# Reading the interface of a minibinder for a 4Fe-4S ferredoxin-type protein

The target is a 4Fe-4S ferredoxin-type domain-containing protein from Eubacteriales.

Target sequence: MKELFYPDKEKCIRCRWCAEICPMGVIDLTKDGYPTPVEEAFNLCINCGYCVDVCESAAFYHAVRKRNTTSKAAKKRLQRKREVNKLLGKPYKRL

Starting minibinder: QHFSQNEMVEMAVNFLNNQGLTKTAKEFEKLANLSDKEYVRKAKKALKSKSRIVRIAASNLLTFSDALSEKERDKYLQRMHDILDQ

Modelled complex:
Amino acid sequence: MKELFYPDKEKCIRCRWCAEICPMGVIDLTKDGYPTPVEEAFNLCINCGYCVDVCESAAFYHAVRKRNTTSKAAKKRLQRKREVNKLLGKPYKRL
Amino acid sequence: QHFSQNEMVEMAVNFLNNQGLTKTAKEFEKLANLSDKEYVRKAKKALKSKSRIVRIAASNLLTFSDALSEKERDKYLQRMHDILDQ
Repeated sequence: MKELFYPDKEKCIRCRWCAEICPMGVIDLTKDGYPTPVEEAFNLCINCGYCVDVCESAAFYHAVRKRNTTSKAAKKRLQRKREVNKLLGKPYKRL
Repeated sequence: QHFSQNEMVEMAVNFLNNQGLTKTAKEFEKLANLSDKEYVRKAKKALKSKSRIVRIAASNLLTFSDALSEKERDKYLQRMHDILDQ
């Protein structure tokens, strides 16, 4: 069975940025705070790789993305999403 | 491991249906059994859609196509990021 993504638990610092940055909201957190796909993730993921790019500890592996070096762009997207969430007064979960 | 062309098409179809673009999703279903050449050609045509959502789906299909070189796939990944950040 193919896993869409998984963390290296030895490297993951459980910062939740991958779940926060996801434009489709397909990354949930386990009881211990590690990223895990929601049930519908295969059907909803657009394979953008921002979850990989935002992970500063290089702990996030995605089935169809290799890690790339665009983490600056990922941090900017995360900051923008936080600003929109603040303006709306609720989590922004759509593209 | 990577997803096959048919799996990528399935993901795109589900995404389009989730976004309410059911007619477009049916058009994307037709990509599932095409030759590599026709698949790439039609995905590139879909990148010209006026719909931002359709352009995202199309760039995804190209980013993960085994018919393209790694360099070409990286170009379409950057295209997808540009669309998402606009």

Every structure here, and every gain, loss or tie in binding, is computed rather than measured.

## Helix 5 and its neighbours

Is the His81Gln/Leu84Lys/Phe64Ile variant predicted to be a stronger binder than the starting design?

Result: No, it is predicted to be far weaker. In the starting binder, Phe64 on helix 4 rests against target Asn47, Val64 and Arg65. On helix 5, His81 hydrogen-bonds to the target's Cys48 backbone, and Leu84 covers target Ile46, Cys48 and Tyr50. The variant cannot be placed reliably, but a charged lysine plausibly suits that greasy patch poorly. The starting design remains the current lead.

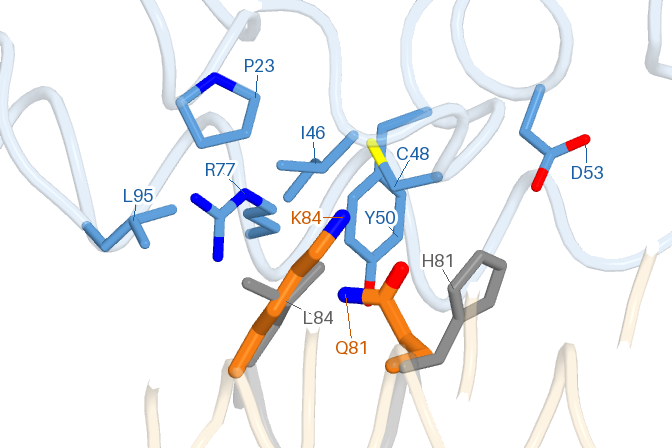
Leu84Lys/His81Gln overlaid on the earlier pose, with old side chains gray, new ones orange and target residues, including Ile46, Cys48 and Tyr50, blue. These views use one predicted model apiece and draw its polar contacts as dashes; some don't hold up in repeat predictions, and the text doesn't count them.

Could you tell whether Glu7Phe/Asp74Tyr loses or gains predicted affinity relative to the current lead?

Result: Neither gain nor loss. Binder position 7, on helix 1, trades a salt bridge with target Lys2 for packing against target Phe42, while Tyr74 on helix 5 newly reaches target Thr70. The binder's opening loop lets go of target Lys2 and Leu4, so gains and losses may cancel. Neither substitution is kept.

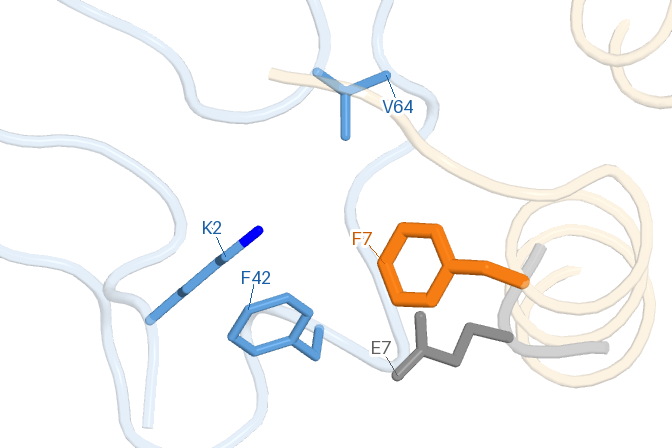
Glu7Phe with target Lys2, Phe42 and Val64.

Does Glu7Gly/Phe64His/His81Asn improve modelled complementarity with the target?

Result: No, predicted binding is about unchanged. The binder's Gly7 gives up the salt bridge, while His64, also a flat ring, keeps phenylalanine's partners. Asn81 loses the bond to target Cys48 but lies against target Tyr50 and Arg77. Neither lost polar link seems indispensable, and the current lead stays.

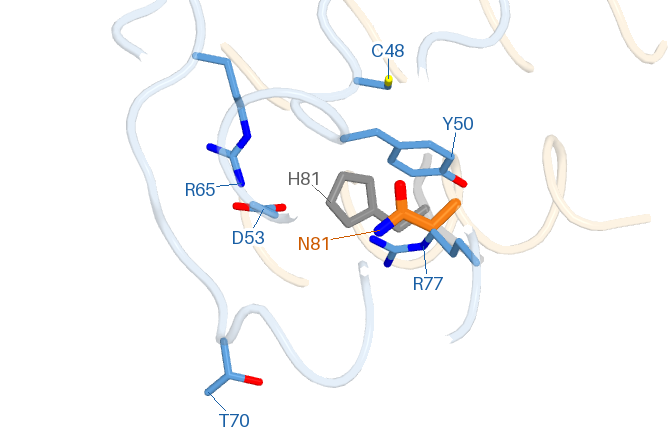
His81Asn with target Cys48, Tyr50 and Arg77.

## The aromatic contacts

Would you expect Phe15Tyr/Arg52Thr/His81Tyr to improve or spoil binding?

Result: It is predicted to spoil it badly. Binder Phe15, on helix 1, normally nestles among target Met24, Ile46 and Leu95, whereas Arg52 on helix 4 only grazes that leucine. Tyrosine brings a hydroxyl to this nonpolar cluster and extra bulk to binder position 81. Either could hurt, but there is no dependable pose to consult.

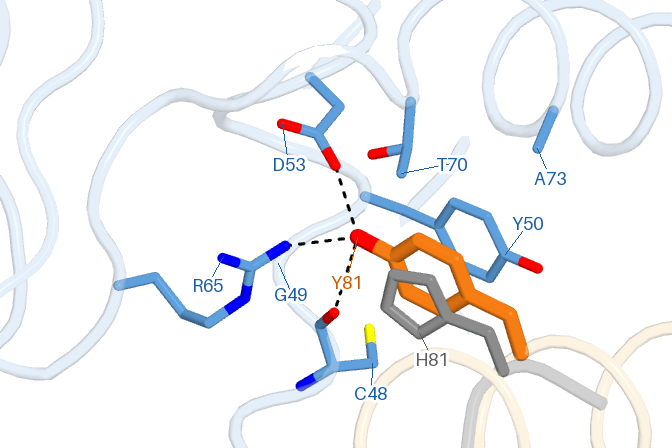
His81Tyr with target Cys48, Tyr50 and Asp53.

Is Phe15Tyr/Leu77Met a stronger binder in the predictions?

Result: No, it is predicted to be weaker, and its placement is uncertain. In the current lead, Leu77 on helix 5 leans on target Arg65. Phe15Tyr is common to this loss and the previous one, which suggests, without isolating the cause, that burying its hydroxyl is costly.

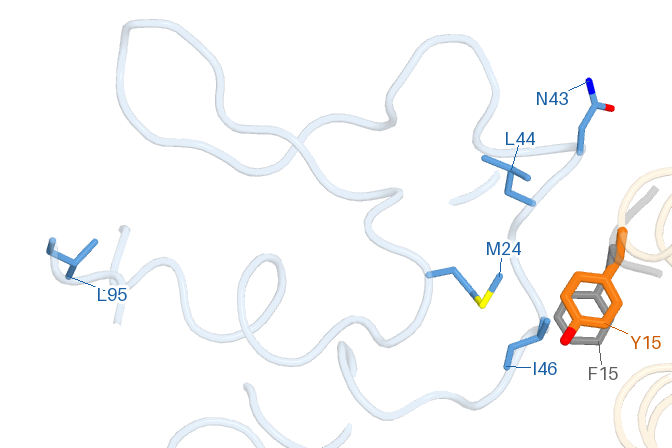
Phe15Tyr with target Met24, Ile46 and Leu95.

Does Phe3Tyr/Ser65Thr/His81Asp lose or gain computed affinity?

Result: It loses a great deal of computed affinity. Phe3, in the binder's opening loop, ordinarily touches target Lys2, Leu4, Phe42, Ala63 and Val64, while the binder's loop residue Ser65 has no lasting partner. A hydroxyl in the largely nonpolar site or a new charge on helix 5 might be responsible, though no trustworthy pose separates them.

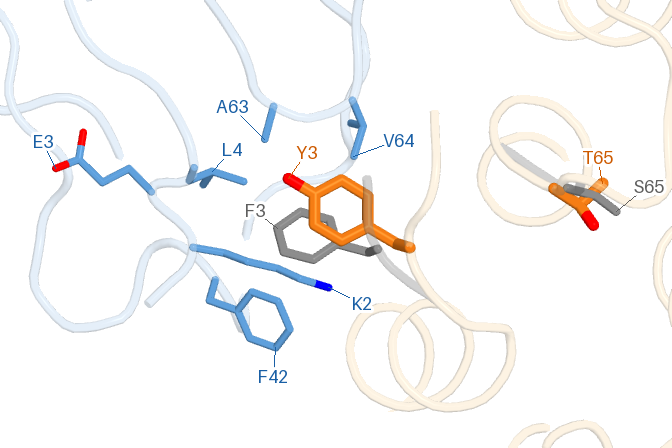
Phe3Tyr/Ser65Thr overlaid on the earlier pose, with target Leu4, Phe42 and Val64.

Does Phe3Arg/Phe15Arg/Phe64Asp improve the modelled fit at the interface?

Result: No, predicted binding worsens. Three binder rings that lay against the target all become charged, and the complex is no longer well defined. Charged groups are expensive to strip of water, so they probably substitute poorly beside target Leu4, Ile46 and Val64.

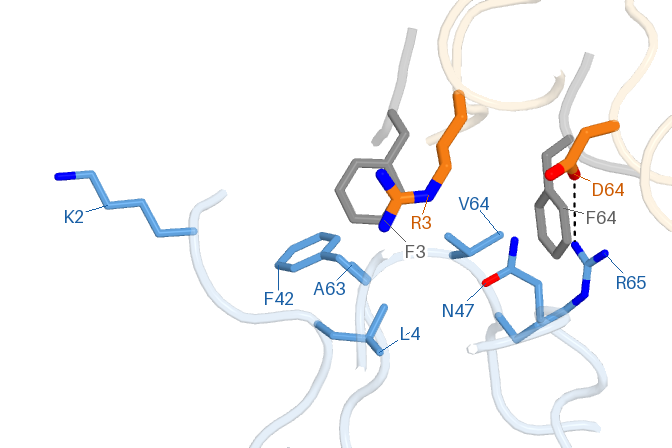
Phe3Arg/Phe64Asp with target Leu4, Phe42, Val64 and Arg65.

## The chain ends and helices 4 and 5

Is Gln1Glu/Leu84Trp/Gln86Trp likely to improve or spoil binding?

Result: It is predicted to spoil it. The binder's terminal glutamines contribute little contact: Gln1 brushes target Ala63, and Gln86 holds nothing steadily. Suspicion therefore falls on binder position 84, where tryptophan may be too large for leucine's place by target Ile46 and Tyr50. No reliable pose confirms this.

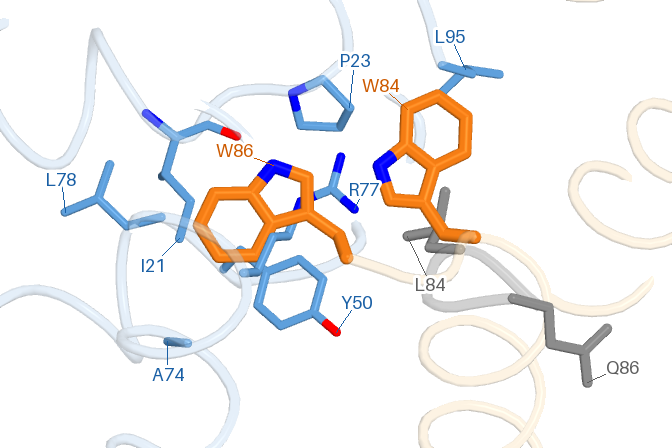
Leu84Trp/Gln86Trp overlaid on the earlier pose, with target Pro23, Tyr50 and Arg77.

Is Thr63Ser/Leu77Gly predicted to be a stronger binder?

Result: Yes, it is predicted to be stronger, and it becomes the current lead. Binder position 63, on helix 4, has no stable target contact before or after. Gly77 gives up leucine's packing on target Arg65, and binder Asn60 loses a hydrogen bond to target Asn47. These contacts do not explain the gain.

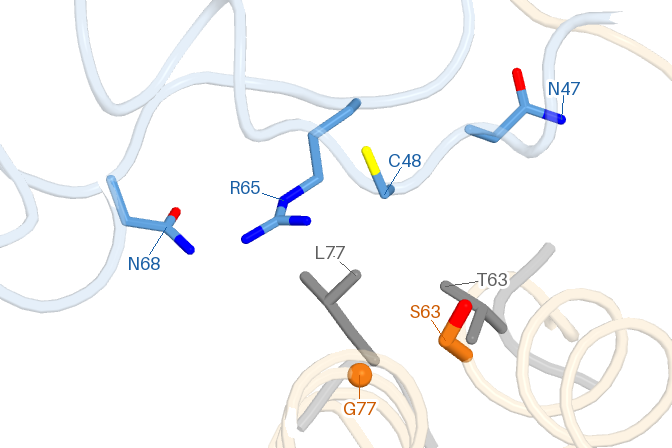
Leu77Gly/Thr63Ser with target Asn47, Cys48 and Arg65.

## Where helices 1 and 4 meet the target

Would you say Met11Trp/Phe15Arg loses or gains predicted affinity against the current lead?

Result: It loses predicted affinity heavily and has no dependable pose. On helix 1 of the current lead, Met11 lies against target Phe42 and Asn47. A rigid tryptophan may crowd that spot, while arginine again puts charge where binder Phe15 met nonpolar side chains.

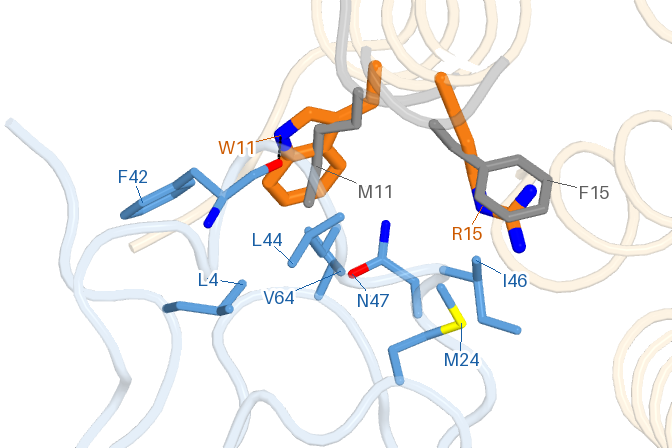
Met11Trp/Phe15Arg with target Met24, Phe42 and Ile46.

Does Glu7Lys/Phe64Met improve complementarity in the model?

Result: No, predicted binding worsens. Binder Lys7 rests on target Phe42 instead of pairing with target Lys2, and binder Phe3 also loses touch with that lysine. Met64 keeps target Val64 and Arg65 but drops Asn47. Reversing the charge near target Lys2 is a plausible cause, although neither substitution is tested alone.

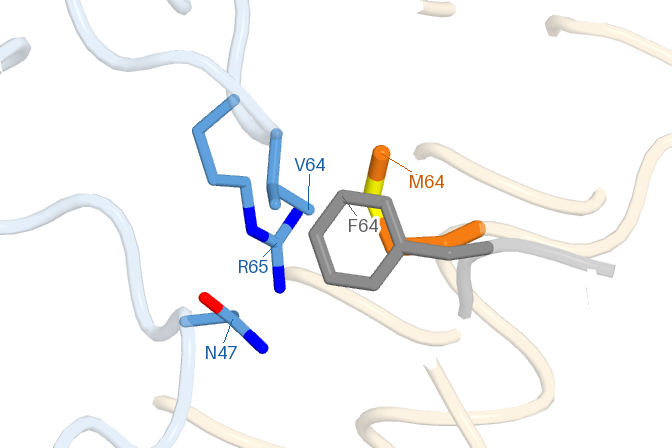
Phe64Met with target Asn47, Val64 and Arg65.

Should Phe15Ile/Asn60Tyr/Met80Tyr be expected to improve or spoil binding?

Result: It is expected to spoil it severely. In the current lead, all three positions converge on target Ile46: Phe15 and Met80, the latter on helix 5, pack against it, and Asn60 on helix 4 hydrogen-bonds to its backbone. Removing one ring and adding two bulky ones probably disrupts this arrangement, but the variant's placement is unresolved.

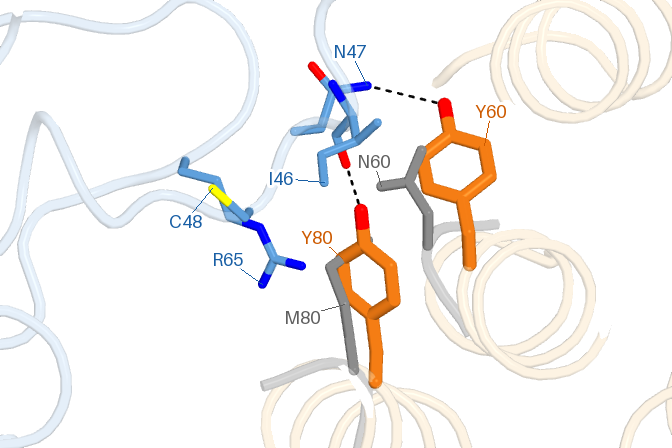
Met80Tyr/Asn60Tyr with target Ile46, Asn47 and Cys48.

Is Gln1Arg/Phe15Trp computed to be a stronger binder?

Result: No, it is computed to be weaker. Binder Trp15 keeps phenylalanine's partners and adds packing and a backbone hydrogen bond with target Leu44. Other contacts appear too, but binder Phe3, Met11 and Asn14 lose links to target Leu4, Phe42 and Asn43, respectively, and binder position 1 leaves target Lys2. The larger ring may win its contacts at its neighbours' expense.

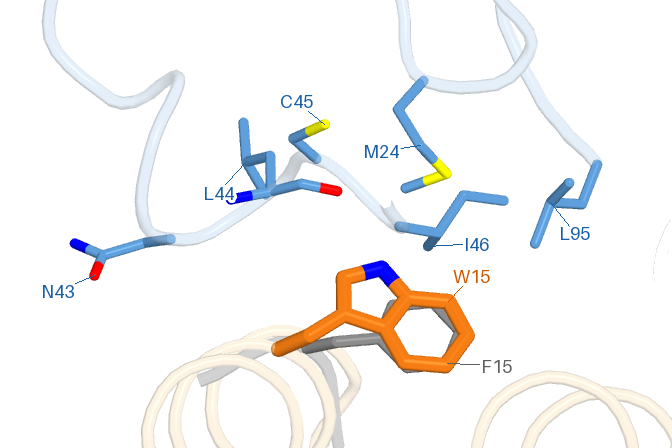
Phe15Trp with target Met24, Leu44 and Ile46.

Can you tell whether Asn6Lys/Arg52Lys/Phe64Thr loses or gains predicted affinity?

Result: It gains a great deal of predicted affinity and becomes the current lead. Binder position 6, on helix 1, still has no steady partner. Binder Arg52 had hydrogen-bonded to the target's Leu95 backbone while sitting near the like-charged target Arg94, whereas Lys52 merely skims that leucine. The smaller Thr64 retains only target Val64. Binder Asn60 now packs against target Ile46 and regains its bond to Asn47, while binder Asp85 loses its salt bridge to target Arg77. Reduced repulsion and a better-seated Asn60 may both help, but no single substitution can claim the credit.

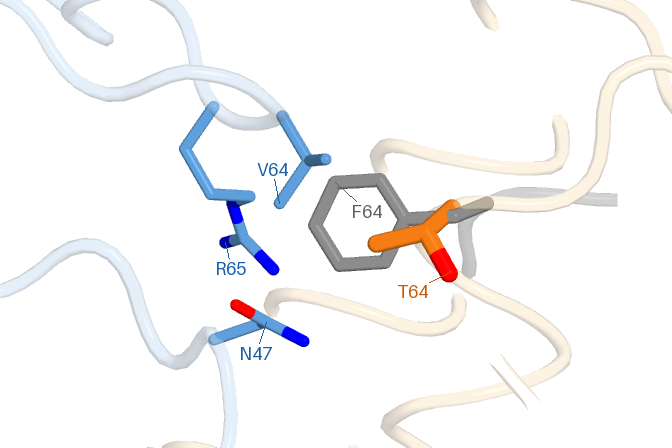
Phe64Thr with target Asn47, Val64 and Arg65.

## Polar contacts and the Cys48 patch

Does Glu7Asp/Glu10Met/Met80Ile improve the modelled fit to the target?

Result: No, predicted binding worsens. On binder helix 1, Asp7 preserves the salt bridge to target Lys2, but Met10 loses glutamate's contact with target Phe42. Binder Ile80 keeps target Cys48 and no longer reaches Ile46, against which binder Asn60 also stops packing. A short, branched side chain may lack the reach of methionine.

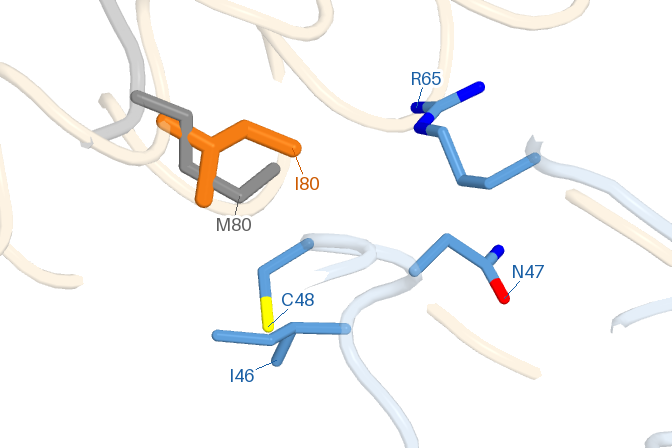
Met80Ile with target Ile46, Asn47 and Cys48.

Do you expect Asn60Ser/His81Asp to improve or spoil binding?

Result: It is predicted to spoil it. Binder Ser60 still bonds to the target's Ile46 backbone, but loses asparagine's packing and its bond to target Asn47. Binder Asp81 exchanges the backbone bond with target Cys48 for one with Tyr50. Serine may be too short to bridge both partners, though His81Asp also featured in an earlier loss.

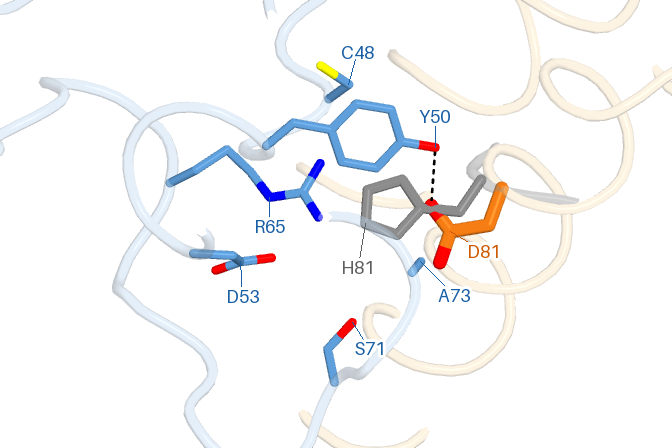
His81Asp with target Cys48, Tyr50 and Ala73.

Does Gln1Asp/Glu10Met/Glu70Arg lose or gain affinity in the predictions?

Result: It loses predicted affinity. Glu70, on binder helix 5, forms a salt bridge with target Lys66, which the positive arginine cannot keep. Binder Met10 again leaves target Phe42, and Asp1 only brushes target Lys2 and Ala63. The lost charge pair and the recurring Glu10Met are both reasonable suspects.

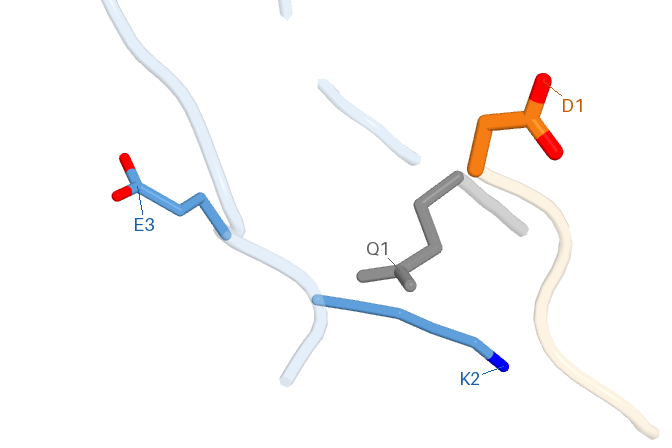
Gln1Asp with target Lys2 and Glu3.

## The whole interface

The best design overall carries Asn6Lys/Arg52Lys/Thr63Ser/Phe64Thr/Leu77Gly and is predicted to bind far better than the starting design.

Final sequence: QHFSQKEMVEMAVNFLNNQGLTKTAKEFEKLANLSDKEYVRKAKKALKSKSKIVRIAASNLLSTSDALSEKERDKYGQRMHDILDQ

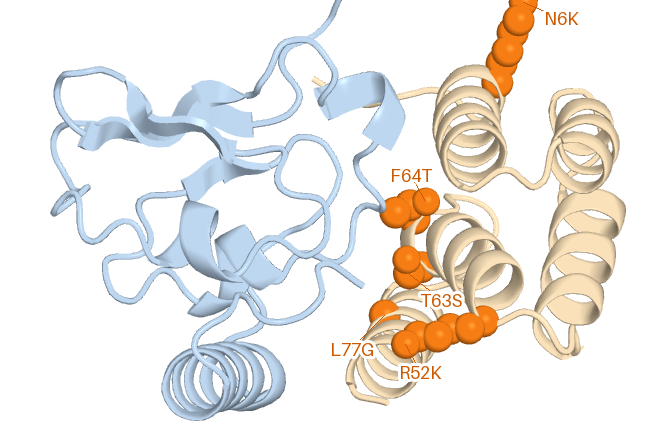
The final complex, with the target pale blue, the binder pale orange and side chains that differ from the start as orange spheres.

The predictions favor a binder that surrounds target Ile46 with nonpolar side chains: Phe15, Ile56, Met80 and Leu84. Binder Phe3 and Met11 cover a second patch at target Leu4 and Phe42. Every variant replacing Phe3, Met11, Phe15, Met80 or Leu84 fares worse, always alongside other substitutions, so charge, hydroxyls and changes of shape there seem best avoided.

Among polar contacts, the favored design uses Asn60 to bond with target Ile46 and Asn47, Asn14 with target Asn43, and His81 with the target's Cys48 backbone. Its acidic Glu7, Glu70 and Asp85 face target Lys2, Lys66 and Arg80, respectively, and Glu10 rests on target Phe42. Binder position 7 tolerates neutral residues, but variants with positive charge at 7 or 70 lose predicted affinity.

Finally, the predictions do not require a large side chain at binder position 64 or 77, where the best design has threonine and glycine. On this target, more contact does not by itself mean stronger predicted binding.